Fitting an antibody to an HMA domain protein

An arginine stands on a helix of the target, a heavy-metal-associated (HMA) domain protein from Bacteroidota, with a proline beside it and an aspartate one turn away. Our binder, an antibody Fv, starts out facing this patch and the neighbouring loops. All structures and outcomes here are computed, so each verdict comes from a prediction rather than an assay.

Target: MKTLKIWLFSLVLTGLATVGFAQGGKKGEEVKIKTSAVCGMCKATLEKGLAYEKGVNKATLDVESKILTVSYNGEKTSLDKIKKAVNELGYDADNSPAAPRAYDRLDACCKKDAVH

Starting antibody: VH: DVQLQESGPSLVKPSQTLSLTCSVTGDSVRRGALSWIRKFPGNRLEYMGYVDTRDFFYYNPSLKSRISITRDTSKNQYYLDLNSVTTEDTATYYCANVVLDYWGQGTLVTVSA VL: DIVLTQSPATLSVTPGNSVSLSCRASQSIDEDLHWYQQKSHESPRLLIKYADELMSGIPSRFRGRGRGTRFRLSINSVETEDFGMYFCQQALVYPLTFGGGTKLEIK

Computed backbone of the complex, before any changes:
Amino acid sequence: MKTLKIWLFSLVLTGLATVGFAQGGKKGEEVKIKTSAVCGMCKATLEKGLAYEKGVNKATLDVESKILTVSYNGEKTSLDKIKKAVNELGYDADNSPAAPRAYDRLDACCKKDAVH
Amino acid sequence: DVQLQESGPSLVKPSQTLSLTCSVTGDSVRRGALSWIRKFPGNRLEYMGYVDTRDFFYYNPSLKSRISITRDTSKNQYYLDLNSVTTEDTATYYCANVVLDYWGQGTLVTVSA
Amino acid sequence: DIVLTQSPATLSVTPGNSVSLSCRASQSIDEDLHWYQQKSHESPRLLIKYADELMSGIPSRFRGRGRGTRFRLSINSVETEDFGMYFCQQALVYPLTFGGGTKLEIK
């Protein structure tokens, strides 16, 4: 009973996703992540770095709000993987802290304790 | 030319809140993130956490229910609050920058009845 | 948490001789290990970043090596100003953790 329902549900989702790229679905997911980014160089670093992340379609940082909007394919990546990618670029992602080495390697204007 | 100076009580009774201040002077980087570290008798160092802004901080899970790290940018001051202290919280407390390459002088806090 | 084990706990040396201090990590930390010196009544002083990067102003007699789980700090021709505590610190993941220290003392 549960196995058959899961199988039928999976077939319906697979069929809709294959036919309807323009219609959206789990392949066109979007999230907003609050980041520790502080400047235009941070924007360039985050947007370029995430563009190379598997499954990410588009990443846009609003420098004033520090909110990173990420469009992604949920079959290829996840919110957790995207947050880790942000951390490895040297930035906090919501409550997930930047990787220490990545932060230390940032340009001075991009560090949390820098003057802008 | 940056100076970090810890201040606060040197003696705190068990069950009370330990409250320390880190004052930053001579620094053109007045909005920076700051860490707290403590050194126990016997030379064990413990990273306590950092604060950057209200939304960006980290607390060591070993202290999460007891610790608060805050800042007042208008005064160039950072604060450590550790509640429900015991004698095991006796240590020298340091503030430092986030990457730990610049440290204050430290302040000894003894927790005793 | 990543545990760092330093050995020996105490190392006695006559000035002019060379020493090596060890730091072992409970798991691989790549090169993300720092070395600090702390003399009596002083704050920790960063000597070496990322296993082998000597900080500006630190004498060249200090040298770091290692990768993965095993790291060493060497001091060639120890001088009297070198006596004190030495700590390793991992910088791979939070919480940042420190070794228990090695006391370098005069023989």

H: and L: mark the antibody's heavy and light chains, and unprefixed residues belong to the target. Numbering runs sequentially along each chain. Each step is compared with the baseline, the best design so far.

Problem: L:A91, in CDR-L3, only grazes P100 and R101. What verdict would you give L:A91W?

Solution: Very unfavourable; predicted binding drops sharply, and the model cannot place the antibody reliably. There may be too little room for tryptophan.

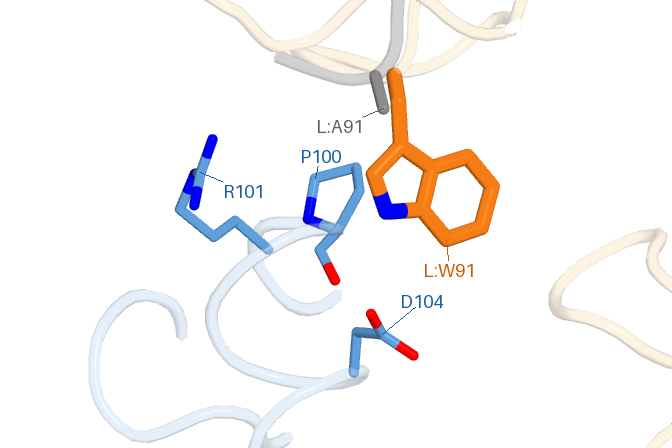
L:A91W near P100, R101 and D104, with the old side chain gray, the new one orange and target residues blue. The close-ups each come from a single predicted structure, whose polar contacts are dashed; the text counts only contacts that most of the models share.

Problem: H:Y50, in CDR-H2, hydrogen-bonds to D92 and K112 and rests against P97. H:S28 brushes V115, and L:V93 brushes P100. Are H:S28N, H:Y50L and L:V93F together harmful or helpful?

Solution: Very harmful, the model suggests, and no clear pose emerges. Leucine cannot make the tyrosine's hydrogen bonds, though the other substitutions may share the blame.

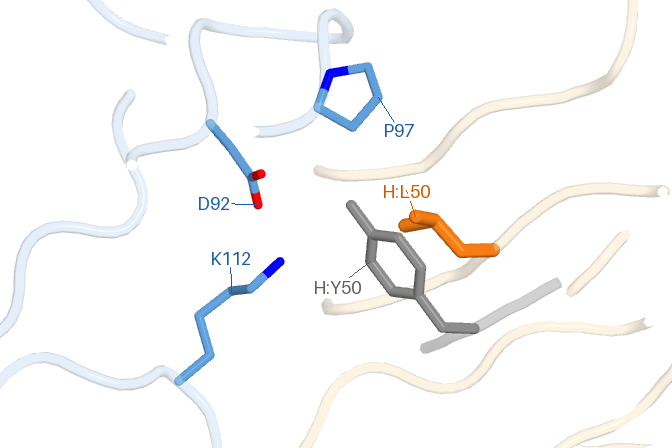
H:Y50L with D92, P97 and K112.

Problem: L:Y50, in CDR-L2, lies against R101 and D104 and hydrogen-bonds to the latter. H:S28 skims V115, while H:V98 skims Y103 and K112. Do H:S28A, H:V98I and L:Y50P make a weaker binder?

Solution: Yes, weaker in prediction, with an uncertain pose. Proline removes the aromatic ring and hydroxyl and may distort the loop, but its effect is not isolated.

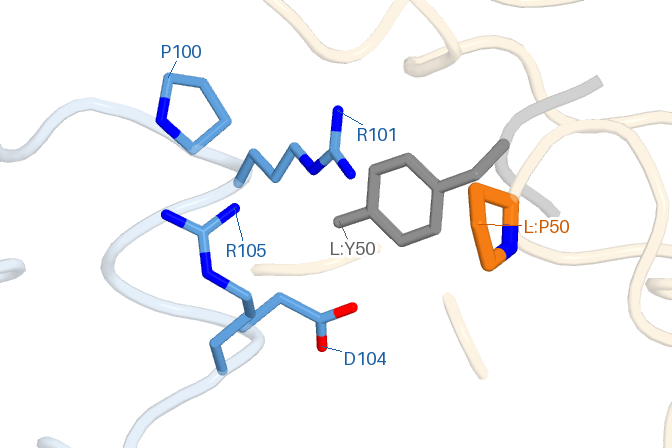
L:Y50P with P100, R101, D104 and R105.

Problem: H:D55, in CDR-H2, forms a salt bridge with K34, and L:L92 has slight contact with P100. How would you judge H:D55G with L:L92I?

Solution: Unfavourable; predicted binding goes down, and the complex is poorly defined. Losing the charge pair could explain it, although either substitution might be responsible.

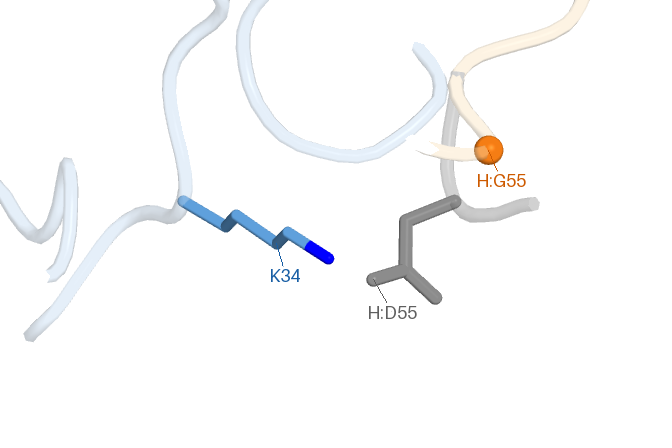
H:D55G beside K34.

Problem: H:F56, also in CDR-H2, sits against K34, T35, S36 and D92. Does H:F56N hurt or help?

Solution: It hurts predicted binding, leaving no trustworthy pose. Although these neighbours are polar, their carbon atoms offer a packing surface that a small amide probably covers poorly.

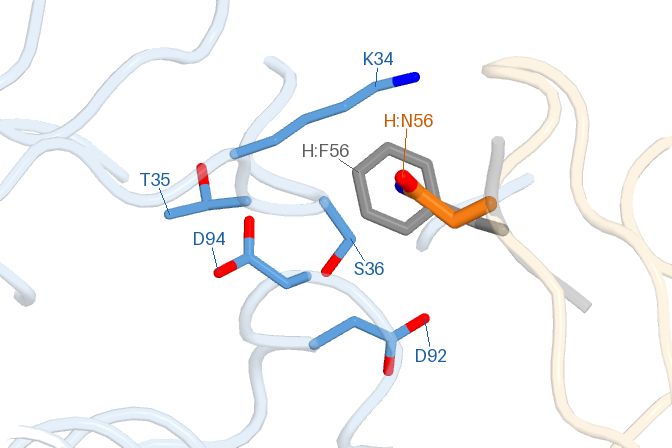
H:F56N among K34, T35, S36, D92 and D94.

Problem: In CDR-H1, H:V29 contacts A114 and V115, and H:R31 just reaches K112. In CDR-H3, H:V99 nestles against Y103 and D104. Might H:V29T, H:R31W and H:V99I weaken binding?

Solution: Not weaker; predicted to be stronger, in fact, and all three enter the baseline. H:T29 only brushes V115, H:W31 leans on D113, and H:I99 keeps the valine's partners. Removing a positive charge near K112 or filling more space against the helix could help, but the credit cannot be divided.

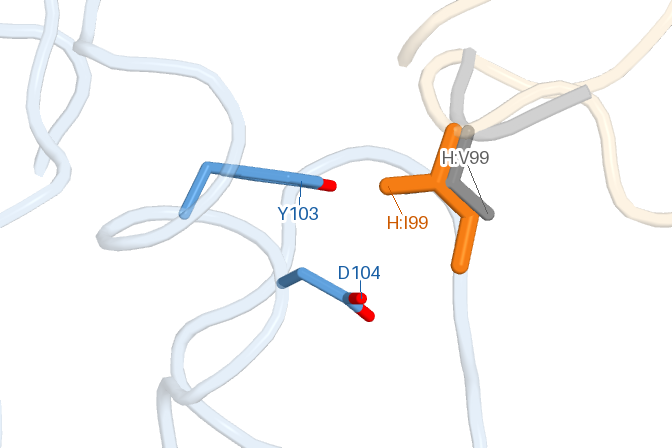
H:V99I against Y103 and D104.

Problem: H:T29 now makes only glancing contact with V115. What is your verdict on H:T29F?

Solution: Unfavourable; computed binding falls, and no dependable pose is found. The ring may fit this loop less well than threonine does.

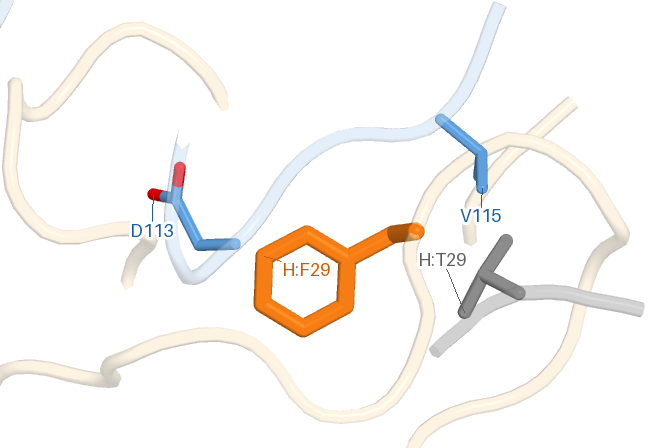
H:T29F laid onto the earlier design's pose, near D113 and V115.

Problem: L:D32, in CDR-L1, forms a salt bridge with R101. H:R30 grazes K112 and V115, and H:R54 grazes K66. Is combining H:R30L, H:R54Q and L:D32R harmful or helpful?

Solution: Very harmful, by prediction, with the pose unresolved. An arginine facing R101 would turn attraction into repulsion, a plausible cause among three simultaneous changes.

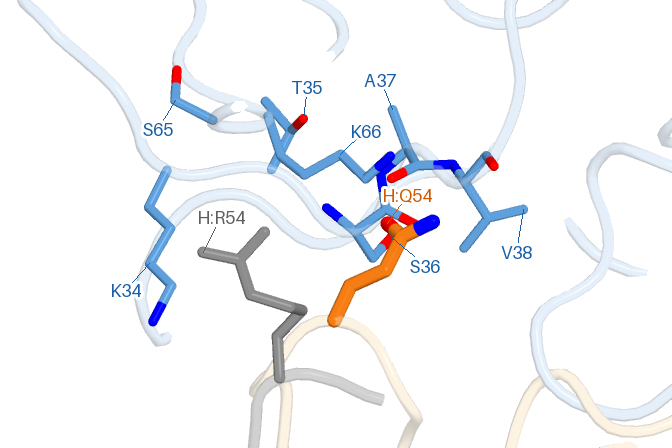
H:R54Q laid onto the earlier design's pose, near K34, S36, S65 and K66.

Problem: H:T29 sits at the rim, just within reach of V115. Would H:T29N make the antibody a weaker binder?

Solution: Yes, a weaker one in the model. H:N29 holds no lasting target contact, and H:R54 ends up near the like charge of K66. Threonine's branched shape may support the loop better.

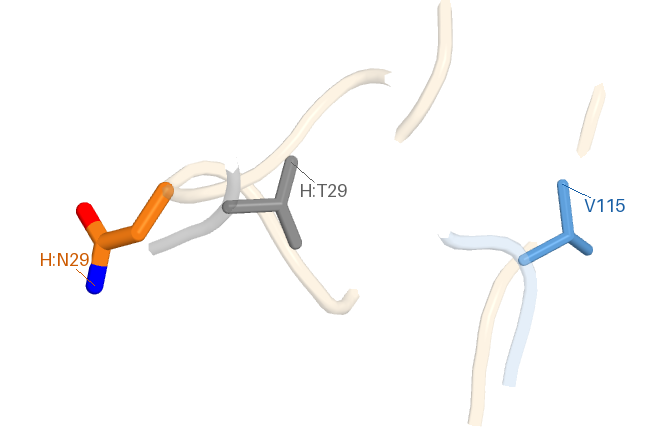
H:T29N near V115.

Problem: L:D32 pairs with R101, while H:T29 and L:L92 lightly touch V115 and P100, respectively. What verdict do H:T29Q, L:D32V and L:L92Y earn?

Solution: Strongly unfavourable; predicted binding plunges, and the antibody's placement is unclear. Valine cannot form the salt bridge, though the other two substitutions may also cost something.

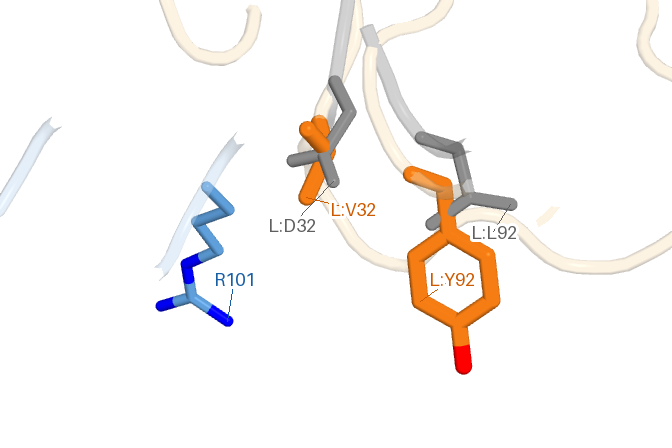
L:D32V and L:L92Y near R101.

Problem: H:T29 still has only its faint contact with V115. Is H:T29Y a help or a hindrance?

Solution: A hindrance to predicted binding. Tyrosine also just skims V115, so contacts do not explain the loss. Every larger residue tried alone here trails threonine, perhaps because of the loop's shape.

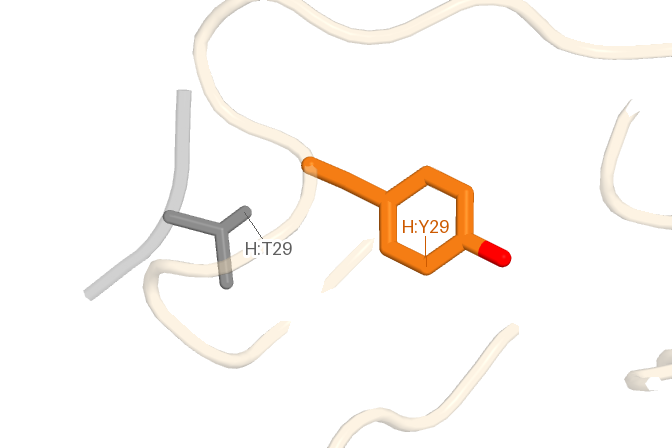
H:T29Y, with the old binder laid onto the new pose and no target residue close enough to draw.

Problem: In the baseline, H:F56 covers K34, T35, S36, D92 and D94. Does H:F56L weaken the interaction?

Solution: No, the model has it stronger, and H:L56 joins the baseline. Leucine keeps those contacts except D92, which H:Y50 now presses against. H:R54 gains a hydrogen bond from its backbone to K34, and another to the backbone of S65. Given asparagine's result, the position seems to favour a hydrophobic side chain, and a compact one may let the loop settle closer.

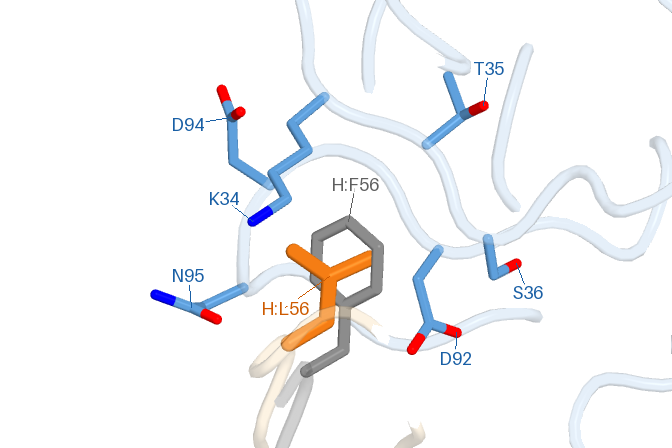
H:F56L among K34, T35, S36, D92, D94 and N95.

Problem: H:F57 lies against N95 and hydrogen-bonds to it through its backbone. L:Y50 contacts R101 and hydrogen-bonds to D104, and L:V93 grazes P100. How would you rate H:F57Y, L:Y50F and L:V93P?

Solution: Very unfavourable; expected binding falls steeply, without a convincing pose. The missing L:Y50 hydroxyl is one suspect, and a proline constraining CDR-L3 is another.

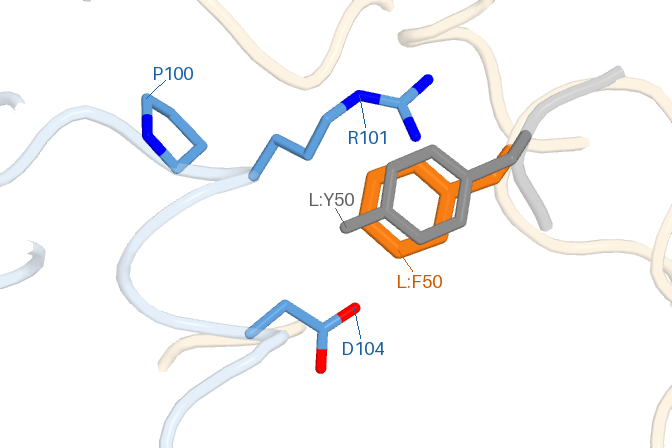
L:Y50F laid onto the earlier design's pose, with P100, R101 and D104.

Problem: In CDR-H2, H:D52 rests on K112 and lies near the like charge of D92, while H:T53 hardly reaches K112. Are H:D52K and H:T53N harmful or helpful?

Solution: Very helpful, according to the prediction, and both are carried forward. The pose shifts. H:K52 forms a salt bridge with D92 and packs against Y103. H:N53 hydrogen-bonds to the backbone of S36 and A37 and contacts V38. D113 gains a backbone-to-backbone hydrogen bond with H:R30 and a salt bridge with framework H:R71. Replacing repulsion with attraction and satisfying exposed backbone probably both contribute, but neither substitution is tested alone.

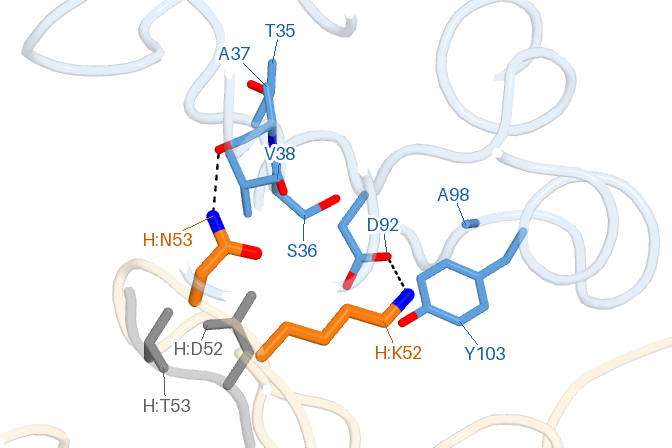
H:D52K and H:T53N with S36, A37, V38, D92 and Y103.

Problem: L:D32 retains its salt bridge with R101 in the new baseline. Does L:D32Q give a weaker binder?

Solution: Yes, it is predicted to be weaker. Glutamine still touches R101 but cannot pair with its charge. This suggests that the charge matters, which also fits the combinations containing arginine or valine here.

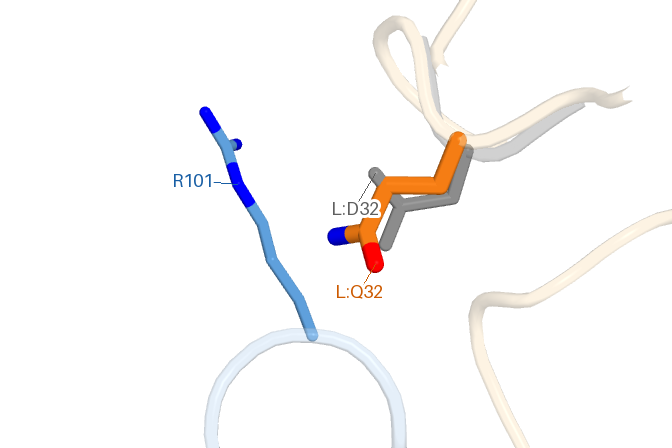
L:D32Q facing R101.

Problem: L:Y50 packs against R101 and D104, with a hydrogen bond to D104. What verdict would you give L:Y50F alone?

Solution: Strongly unfavourable; predicted binding goes far down. The ring still contacts both residues, plus R105, but the hydrogen bond is gone. Elsewhere, H:R30 and H:R71 lose their bonds to D113, while H:N97 and H:V98 engage it and H:G32 bonds to the K112 backbone. The hydroxyl seems to help anchor the whole arrangement.

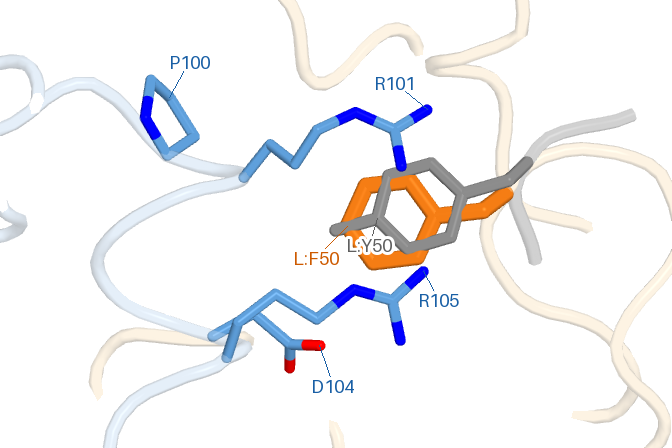
L:Y50F with P100, R101, D104 and R105.

The best design overall carries H:V29T, H:R31W, H:D52K, H:T53N, H:F56L and H:V99I. It is predicted to bind far better than the starting antibody, with a confidently modelled interface.

Final antibody: VH: DVQLQESGPSLVKPSQTLSLTCSVTGDSTRWGALSWIRKFPGNRLEYMGYVKNRDLFYYNPSLKSRISITRDTSKNQYYLDLNSVTTEDTATYYCANVILDYWGQGTLVTVSA VL: DIVLTQSPATLSVTPGNSVSLSCRASQSIDEDLHWYQQKSHESPRLLIKYADELMSGIPSRFRGRGRGTRFRLSINSVETEDFGMYFCQQALVYPLTFGGGTKLEIK

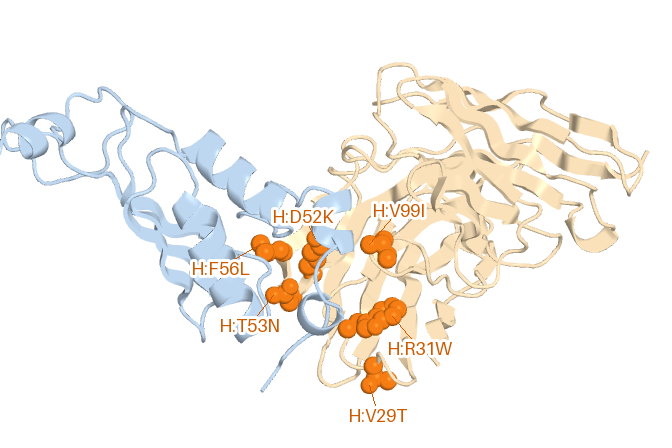
The final complex, with the target pale blue, the binder pale orange and side chains that differ from the start as orange spheres.

So what does this target want? At the helix, the predictions favour an acid at L:32 for R101 and a tyrosine at L:50 whose hydroxyl reaches D104. The best model also pairs L:K49 with D104, sets H:V98 and H:I99 against Y103, and lays L:Y94 over P97 and P100.

Across the loops and strand, they favour a compact hydrophobic residue at H:56, against K34, T35 and S36. They also favour the pairing of a lysine at H:52 for D92 with an asparagine at H:53 for the S36 and A37 backbone. H:Y50 adds a hydrogen bond to D92, H:R54 holds K34 and S65, and H:R30 and H:R71 hold D113.

The predictions argue against neutralising L:32, removing the L:Y50 hydroxyl, putting a small polar residue at H:56, or adding bulk at L:91 or H:29. A position that makes little contact with the target does not necessarily have room for more.